User: The target is a STAS/SEC14 domain-containing protein from Pontibacter, and the binder is an antibody Fv.

Target sequence: MILHKDGLFILDYDVASDILVVKWFASDTATSPELSYTMQILVEKVRSYDIKRLLIDAREDVVAVSDEEYVELNVSFAKNLVSTRLERVARLGTTNINRENFVKELVADLQTLPETHIVYKEFNDQATAKEWLQDSNRRDS

Starting binder: VH: QVQLVQSGAEVKKPGASVKVSCETSGYNLEYYAISWVRQAPGHGLEWMGWINSLFDVTNYAQKLQGRVTMTTDTSTSTAYMELRSLRSDDTAVYYCARGFAGVMRLDYWGQGTLVTVSS VL: DIQMTQSPSSVSASVGDRVTITCRASQGISNRLAWFQHKPGKAPKLLIYAASNLQSGVPSRFSGSGSGTDFTLTISSLQPEDFATYYCQQRNSGPYTFGQGTRLEIK

Predicted starting complex, target first:
Amino acid sequence: MILHKDGLFILDYDVASDILVVKWFASDTATSPELSYTMQILVEKVRSYDIKRLLIDAREDVVAVSDEEYVELNVSFAKNLVSTRLERVARLGTTNINRENFVKELVADLQTLPETHIVYKEFNDQATAKEWLQDSNRRDS
Amino acid sequence: QVQLVQSGAEVKKPGASVKVSCETSGYNLEYYAISWVRQAPGHGLEWMGWINSLFDVTNYAQKLQGRVTMTTDTSTSTAYMELRSLRSDDTAVYYCARGFAGVMRLDYWGQGTLVTVSS
Amino acid sequence: DIQMTQSPSSVSASVGDRVTITCRASQGISNRLAWFQHKPGKAPKLLIYAASNLQSGVPSRFSGSGSGTDFTLTISSLQPEDFATYYCQQRNSGPYTFGQGTRLEIK
């Protein structure tokens, strides 16, 4: 079920598994305000459909915004997700090691904040990620 | 360019308070943490605490609990560290440093502020 | 609190030497370790984050390794500007403690 699709990104929701999949198409050309808008729509759909499980498919992401803008976008996104009933986030990362290390450090830092109830994990393949998202038993953080 | 510019050196008497400012530019302070680190003469670096205003979170070193307050004013892009009930062993150079949402990275630092506590 | 123990406390070395500095955590900290360079009268400078990631603008002669409790900073060919005090810092849990420092001096 497609909850949203435009030139920037797609939101594909499987009602049976309660998994929302997000994928950005234009991350290499999108501006910071455009990416902020996509993240606001994503948060709105998580809230309105009472979604518990999010899969971020970042395998083809090429992020063109500055590191400072990227931090702002993701810190704001994390802040907005805290007010939802989202329980788990899985991410499929790029092959760019430097980008992935930057993302891992930012996420680890966000996970030290005391109001974070969301469990996060990175995966190499989609099937394993979806299997973990459907597991109601939390062991990490 | 990311910059952190601190207030000037201060001389204080024991029992007084000091408030050091850290003015930031080149990024949006609201979405980043600021850590405070000090170095007493002849000693190593000592982490004091950090603040993130967006999440309304502070985290202080336990030995400084009750004596330190860290704040931000995002309208002026400035972070502050106040240390109360000063002792002679609080004589140090005080640094602010930018973190991500918490303590990670510390990639940009202020120039340091010498605080001297003497009678 | 997690205690960070650096060794040696000081090193005397010549330009062109390979220098290795170690840092040991009192408990596991995963890869959550940073290395800093500190020169008198200047702010500390981040060299390495996440145990092995080179900070932008830092020369490639600097490298970091390790995980868990044992970490190493290596300078492959010492330059005149590298004479400084080096600190590790754990970032696993508060208080985010520094090692006591290693002073690198001209031989």
């Amino acid at each position: 079920m497609i909850l949203h699709k435009d030139g920037l990104f797609i939101l594909d929701y499987d009602v049976a598994s309660d998994i929302l999949v997000v994928k950005w198409f234009a991350s290499d050309t999108a501006t910071s305000p455009e990416l902020s808008y996509t993240m606001q729509i994503l948060v709105e759909k998580v809230r309105s459909y009472d979604i518990k499980r999010l899969l971020i498919d970042a395998r083809e992401d090429v992020v063109a915004v500055s590191d400072e803008e990227y931090v702002e976008l993701n810190v704001s996104f994390a802040k907005n997700l805290v007010s939802t009933r989202l329980e788990r986030v899985a991410r499929l990362g790029t092959t760019n090691i430097n980008r992935e290390n930057f993302v891992k450090e930012l996420v680890a830092d966000l996970q030290t904040l005391p109001e974070t109830h969301i469990v996060y994990k990175e995966f190499n393949d989609q099937a394993t990620a979806k299997e973990w998202l459907q597991d109601s038993n939390r062991r990490d953080s | 360019q990311v910059q952190l510019v601190q207030s000037g050196a201060e001389v204080k008497k024991p029992g007084a308070s000091v408030k050091v400012s850290c003015e930031t530019s080149g990024y949006n302070l609201e979405y980043y943490a600021i850590s405070w680190v000090r170095q007493a003469p002849g000693h190593g670096l000592e982490w004091m605490g950090w603040i993130n205003s967006l999440f309304d979170v502070t985290n202080y070193a336990q030995k400084l609990q009750g004596r330190v307050t860290m704040t931000t004013d995002t309208s002026t892009s400035t972070a502050y560290m106040e240390l109360r009930s000063l002792r002679s062993d609080d004589t140090a150079v005080y640094y602010c440093a930018r973190g991500f949402a918490g303590v990670m990275r510390l990639d940009y630092w202020g120039q340091g502020t010498l605080v001297t506590v003497s009678s | 609190d997690i205690q960070m123990t650096q060794s040696p406390s000081s090193v005397s070395a010549s330009v062109g030497d390979r220098v290795t500095i170690t840092c040991r955590a009192s408990q596991g900290i995963s890869n959550r370790l940073a290395w800093f360079q500190h020169k008198p009268g200047k702010a500390p400078k981040l060299l390495i984050y996440a145990a092995s990631n080179l900070q932008s603008g830092v020369p490639s002669r600097f490298s970091g390794s390790g995980s868990g409790t044992d970490f190493t900073l290596t300078i492959s060919s010492l330059q005149p500007e590298d004479f400084a005090t080096y600190y590790c810092q754990q970032r696993n849990s508060g208080p985010y403690t520094f090692g006591q420092g290693t002073r690198l001096e001209i031989k």

Where does the antibody sit?

Model: It covers a mostly helical surface, with one stretch running from target Glu68 to Val82, another from Asn98 to Thr112, and an adjoining loop from Leu113 to Glu115. The site mixes hydrophobic side chains with charged ones, most of them acidic. Every structure and binding outcome here is a computational prediction, not a measurement. Residues are numbered sequentially along each chain, and those of the antibody are marked VH or VL.

User: The first trial is VH Tyr32Pro, in CDR-H1. How does it fare?

Model: VH Tyr32Pro ranks far lower than the starting design, which remains the current lead. The tyrosine hydrogen-bonds to the backbone of target Glu68, whereas the proline variant cannot be placed reliably on the target. Proline removes the aromatic ring and restricts the loop's backbone, and either could be responsible.

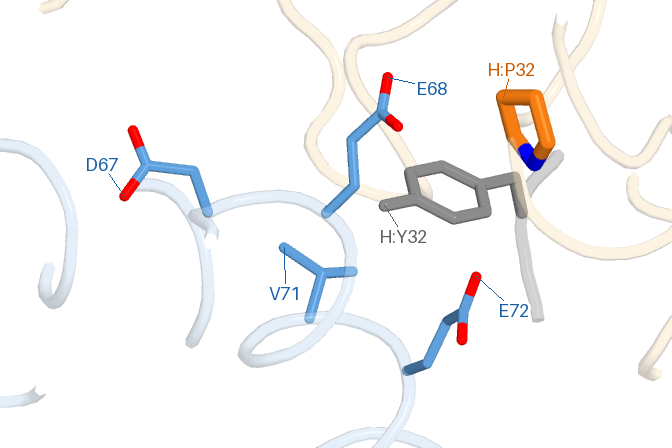
VH Tyr32Pro near target Asp67, Glu68, Val71 and Glu72, with the old side chain gray, the new one orange and target residues blue. In every panel, a dashed line is a polar contact in that particular model; the discussion ignores those that don't recur across predictions.

User: What about VH Tyr32Val?

Model: This replacement is predicted to impair binding severely. The tyrosine's bond to target Glu68 is unavailable to valine, and no dependable bound arrangement emerges. A short, branched side chain probably cannot reach the helix as the ring does.

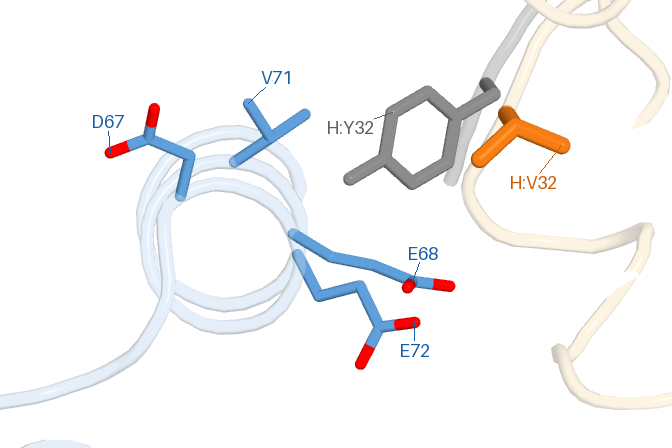
VH Tyr32Val beside target Asp67, Glu68, Val71 and Glu72.

User: What happens with VH Phe55His, in CDR-H2?

Model: It underperforms the current lead by a wide margin in silico. Phenylalanine rests against target Val75, Lys79 and Leu113, while the histidine variant's position is too uncertain to assign contacts. Two aliphatic residues and lysine's hydrocarbon stem make a greasy setting, which plausibly suits a smaller, polar ring poorly.

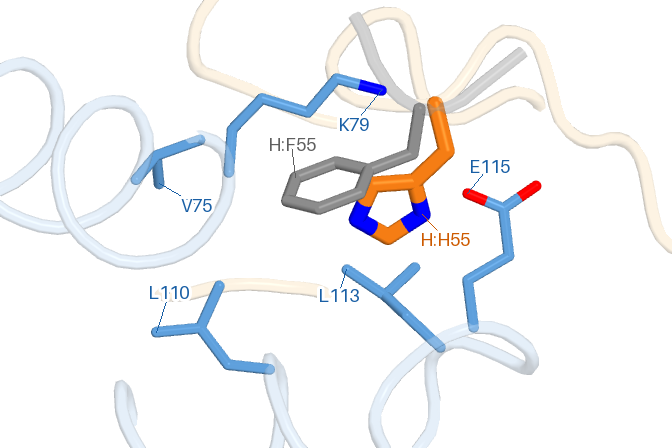
VH Phe55His laid onto the earlier design's pose, among target Val75, Lys79, Leu110 and Leu113.

User: And VH Tyr31Asp, in CDR-H1?

Model: By the model, that variant is much less likely to bind. Tyrosine lies against target Glu72, but with aspartate the prediction settles on no trustworthy complex. Losing a broad ring and bringing a negative charge toward a glutamate may both contribute.

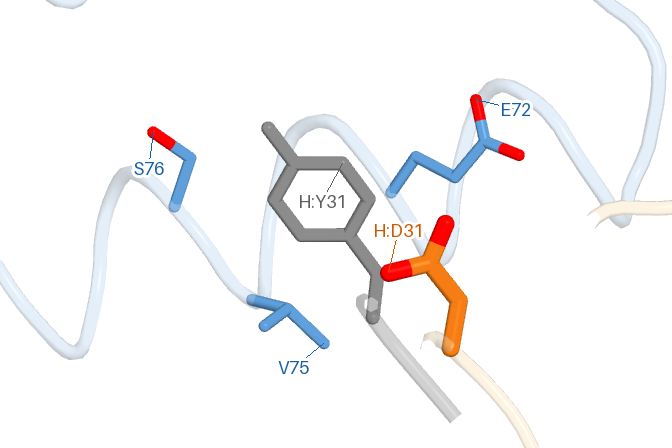
VH Tyr31Asp with target Glu72, Val75 and Ser76.

User: How does VL Asn53Arg, in CDR-L2, compare?

Model: It ranks about level with the current lead and is not kept. Asparagine only grazes target Asn101, whereas the longer arginine presses against it and forms a hydrogen bond. Elsewhere, VH Leu54 gains a backbone hydrogen bond to target Lys79, and VH Met104 loses contact with target Glu105. The gains and the loss may offset one another.

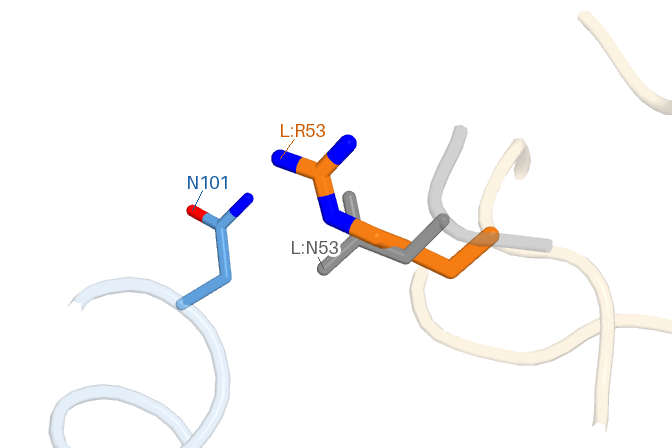
VL Asn53Arg next to target Asn101.

User: What does VH Phe55Tyr do?

Model: The tyrosine variant is inferior by the score. Its ring keeps phenylalanine's contacts with target Val75, Lys79 and Leu113, and its hydroxyl adds a hydrogen bond to the Val75 backbone. However, VH Ala101 no longer touches target Leu110. The new bond may not repay the cost of fitting a polar group into this hydrophobic patch.

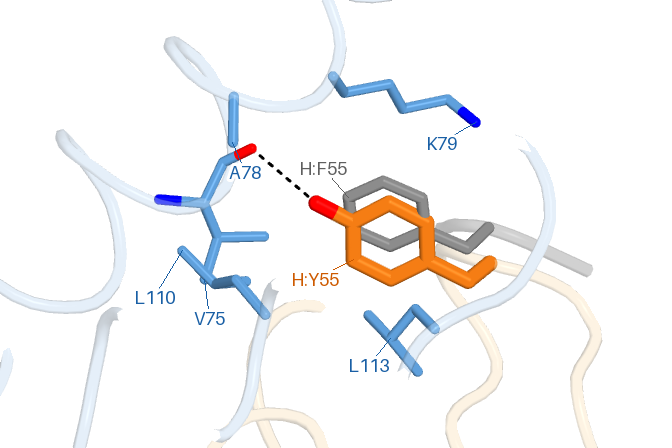
VH Phe55Tyr among target Val75, Ala78, Lys79, Leu110 and Leu113.

User: What is the outcome for VH Tyr32His?

Model: Predicted binding is essentially unchanged, so the current lead stands. Histidine trades the hydrogen bond to the target Glu68 backbone for packing against target Val71, and the backbone of VH Leu54 bonds to target Lys79. Set beside proline and valine, this suggests that a flat ring matters more here than tyrosine's particular hydrogen bond.

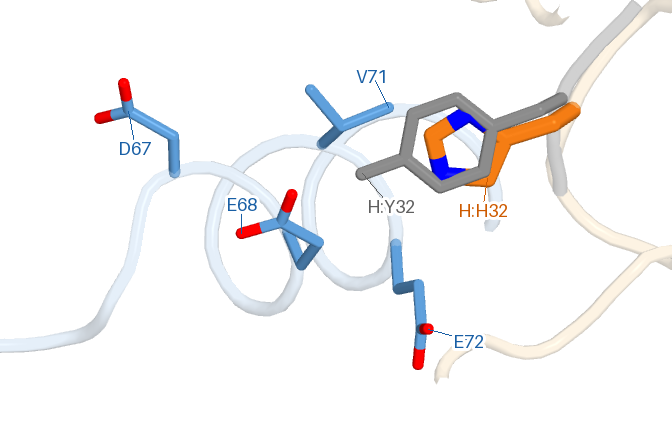
VH Tyr32His alongside target Asp67, Glu68, Val71 and Glu72.

User: In CDR-H3, what about VH Gly102Tyr?

Model: VH Gly102Tyr ranks lower. Glycine belongs to a run of residues, VH Ala101 through Met104, whose backbones all hydrogen-bond to target Asp109. Tyrosine preserves its share of that network and also leans on Asp109, but the contact between VH Ala101 and target Leu110 disappears. A bulky side chain may disturb how this loop seats itself.

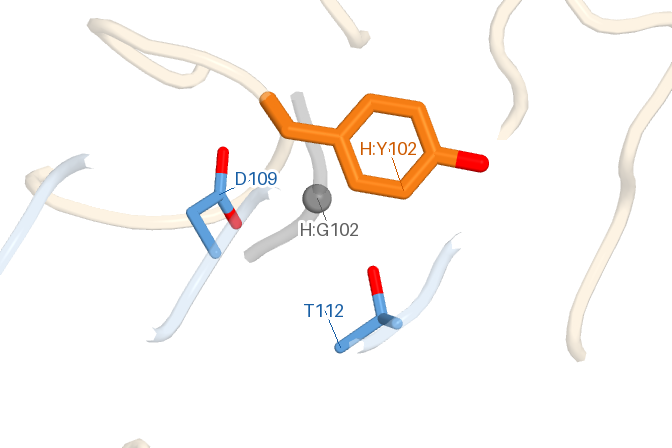
VH Gly102Tyr near target Asp109 and Thr112.

User: And VH Met104Tyr, in the same loop?

Model: In silico it performs much like the current lead, and methionine stays. Tyrosine retains the packing with target Glu105 and Asp109 and the backbone bond to Asp109, and it also reaches target Ala108. VH Leu54 again picks up a backbone bond to target Lys79. There seems to be room for a ring, though the added contacts bring no evident benefit.

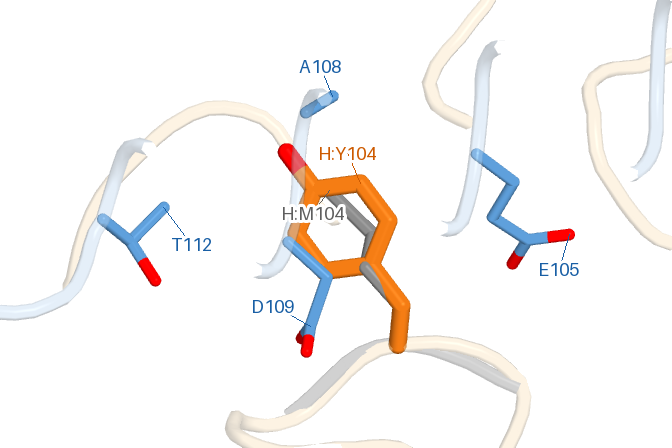
VH Met104Tyr with target Glu105, Ala108, Asp109 and Thr112.

User: How does VH Gly102Lys fare?

Model: It is far inferior by the score. The backbone bond to target Asp109 survives, but lysine lies against target Thr112 and forms no salt bridge with the aspartate. Although VH Val103 gains packing with Asp109, three contacts go: VH Phe55 with target Lys79, VH Val57 with target Pro114, and VH Ala101 with target Leu110. As with tyrosine, a large side chain here appears to unsettle the fit, this time as far away as CDR-H2.

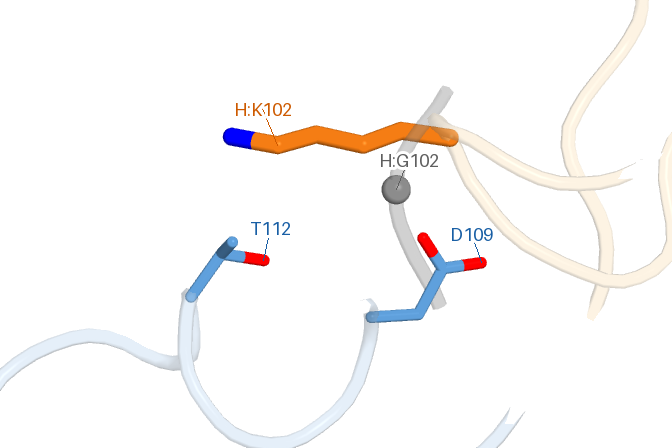
VH Gly102Lys beside target Asp109 and Thr112.

User: What about VH Phe55Asn?

Model: Binding is predicted to be greatly impaired. Asparagine is small and polar, with little surface to replace the ring against target Val75, Lys79 and Leu113, and the model finds no convincing way to seat the variant. All three replacements here are more polar than phenylalanine and all rank lower, which points to a need for hydrophobic bulk.

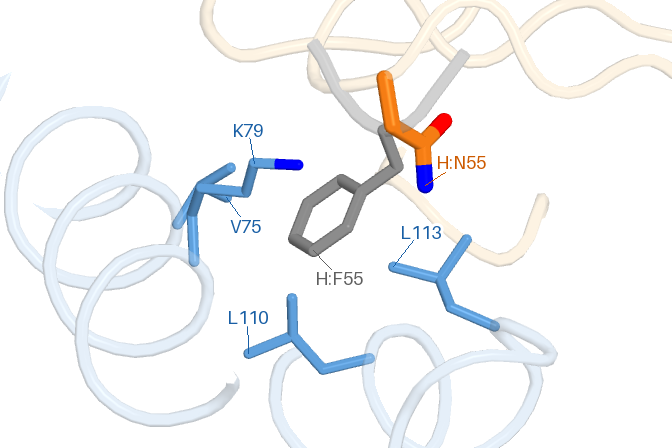
VH Phe55Asn superimposed on the earlier design's pose, with target Val75, Lys79, Leu110 and Leu113.

User: What comes of VL Ala50Val, in CDR-L2?

Model: It underperforms the current lead in silico. Alanine just brushes target Glu105, and valine, though larger, makes no consistent contact with the target. Meanwhile VH Arg105 gains packing with target Glu105, and VH Leu54 gains the backbone bond to target Lys79. These contacts do not explain the decline.

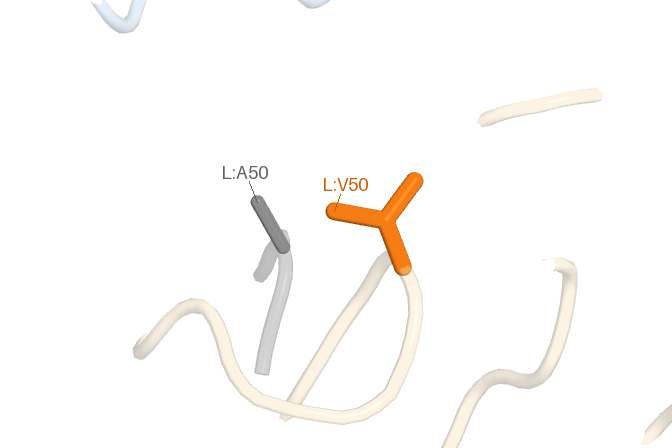
VL Ala50Val, with no target residue close enough to be drawn.

User: And VH Tyr32Trp?

Model: VH Tyr32Trp is predicted to improve binding, and this variant becomes the current lead. Where tyrosine offers a hydrogen bond to the target Glu68 backbone, tryptophan spreads across target Glu68, Val71 and Glu72 and hydrogen-bonds to Glu72. VH Ala101 also shifts its packing from target Leu110 to Val75. The indole probably suits this spot because its broad face covers a turn of helix while its NH can donate to a carboxylate.

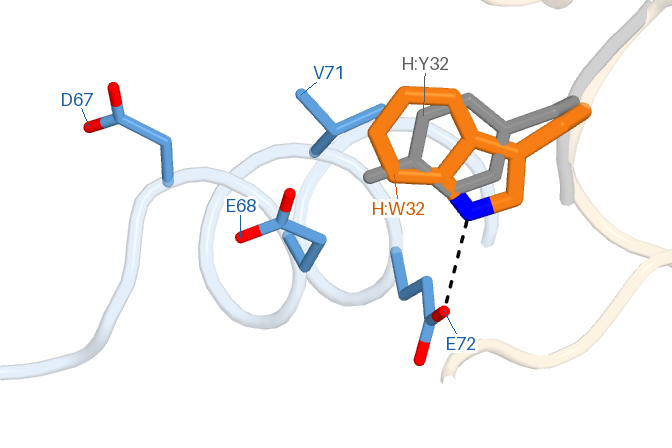
VH Tyr32Trp with target Asp67, Glu68, Val71 and Glu72.

User: With that tryptophan in place, what does VH Leu54Tyr do in CDR-H2?

Model: By the model, the variant is about as likely to bind as the current lead, so leucine is retained. Leucine touches target Lys79. Tyrosine extends over target Val75, Ser76 and Lys79, bonding to Ser76 through its side chain and to Lys79 through its backbone. The richer contacts leave the tie unexplained, though new hydrogen bonds often merely replace ones made with water.

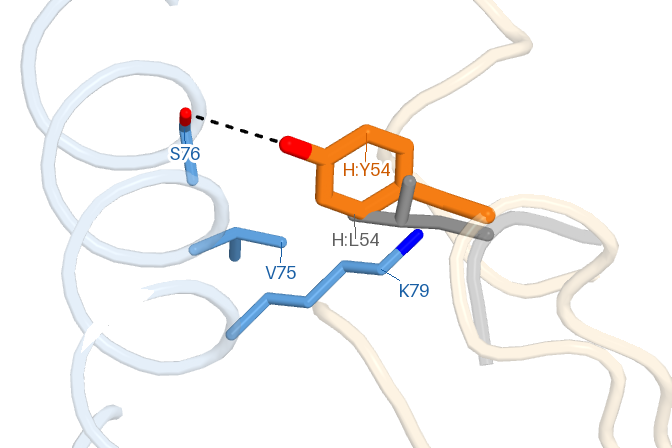
VH Leu54Tyr near target Val75, Ser76 and Lys79.

User: How does VH Trp32Ile compare?

Model: It ranks far lower than the current lead. Tryptophan's hold on target Glu68, Val71 and Glu72 shrinks to a glancing touch on Glu72. CDR-H3 is affected too, as VH Phe100 loses target Glu105 and Leu106, and VH Ala101 loses target Val75. Hydrophobicity alone seems insufficient at this position without the reach and flat shape of an aromatic ring.

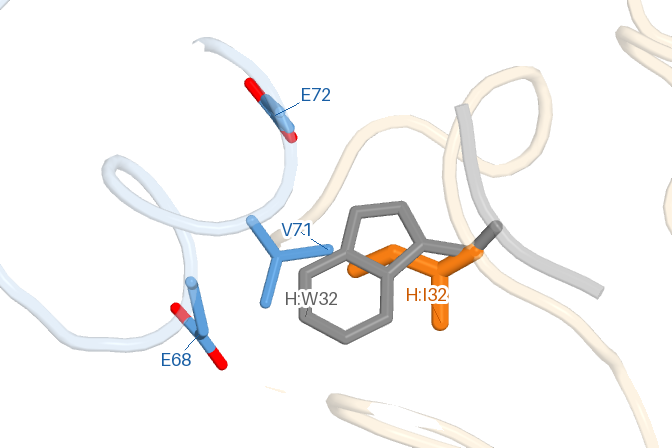
VH Trp32Ile beside target Glu68, Val71 and Glu72.

User: What about VH Arg98Tyr, at the base of CDR-H3?

Model: This replacement makes the antibody far less likely to bind, by the model. Arginine forms a salt bridge with target Glu68, which neutral tyrosine cannot reproduce, and the variant has no reliable placement on the target. The charge pair may anchor this edge of the interface, although arginine could also support the loop's shape.

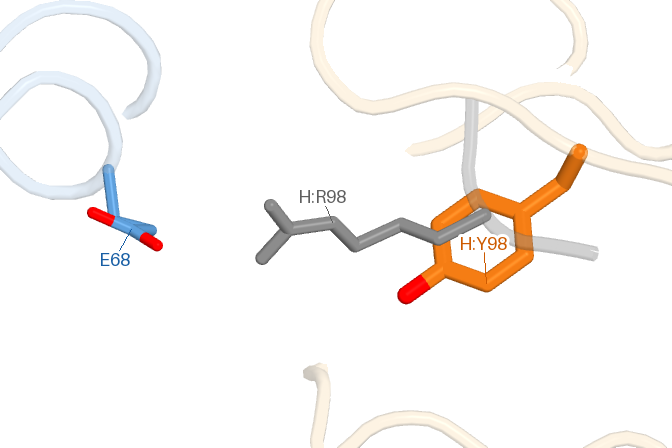
VH Arg98Tyr next to target Glu68.

User: What happens with VH Met104Thr?

Model: It outperforms the current lead in silico and takes its place. In the outgoing lead, methionine lies along target Glu105, Ala108 and Asp109, with a backbone bond to Asp109. Threonine gives up Ala108, keeps the rest, and adds hydrogen bonds to Asp109 and to the backbone of Glu105. A hydroxyl held close to the main chain seems well placed to extend the network around the aspartate.

Other contacts shift as well. VH Leu54 gains target Val75 as VH Phe55 and Ala101 lose it, VH Phe55 gains target Ala78 and Leu110, and VH Asn28 loses a backbone bond to target Glu72. The benefit may therefore not be wholly local.

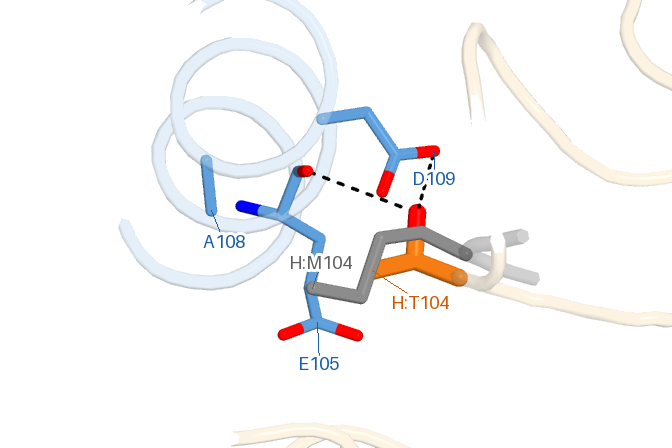
VH Met104Thr with target Glu105, Ala108 and Asp109.

User: Which design is best overall?

Model: The one carrying VH Tyr32Trp and VH Met104Thr. It ranks far higher than the starting design, and its interface is predicted with confidence.

Final binder: VH: QVQLVQSGAEVKKPGASVKVSCETSGYNLEYWAISWVRQAPGHGLEWMGWINSLFDVTNYAQKLQGRVTMTTDTSTSTAYMELRSLRSDDTAVYYCARGFAGVTRLDYWGQGTLVTVSS VL: DIQMTQSPSSVSASVGDRVTITCRASQGISNRLAWFQHKPGKAPKLLIYAASNLQSGVPSRFSGSGSGTDFTLTISSLQPEDFATYYCQQRNSGPYTFGQGTRLEIK

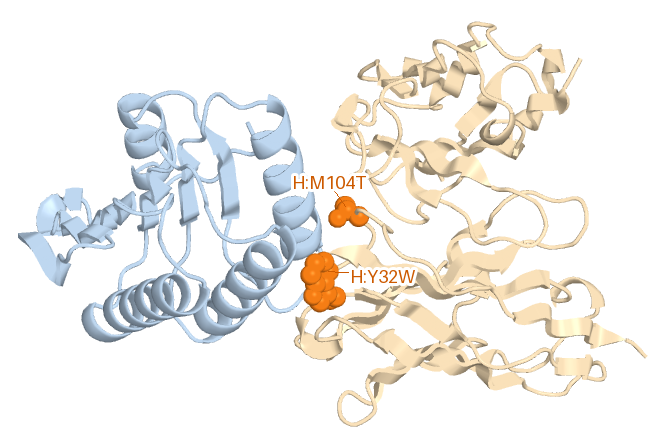
The whole final complex, with the target pale blue, the binder pale orange and the side chains changed by VH Tyr32Trp and VH Met104Thr as orange spheres.

User: What does this target want from a binder?

Model: Around target Glu68, Val71 and Glu72, the predictions favor aromatic rings and a positive partner. That means tryptophan at VH position 32, VH Tyr31 against Glu72, and VH Arg98 paired with Glu68. The patch formed by target Ala78, Lys79, Leu110 and Leu113 is best served by the nonpolar ring of VH Phe55. At target Asp109, they favor a CDR-H3 that offers backbone hydrogen bonds from VH positions 101 to 104, with glycine at 102 and threonine's small, polar side chain at 104.

In the final model, VH Trp50, Val57 and Phe100 add hydrophobic packing, and VL Arg32 and Arg91 form salt bridges with target Glu105, though no trial tests these residues.

The predictions argue against proline or branched aliphatic residues at VH position 32, aspartate at VH 31, more polar residues at VH 55, tyrosine at VH 98, large side chains at VH 102 and valine at VL 50. Extra contacts alone are a poor guide, since tyrosine at VH 54 or 104 and arginine at VL 53 all touch more of the target while leaving predicted binding about the same.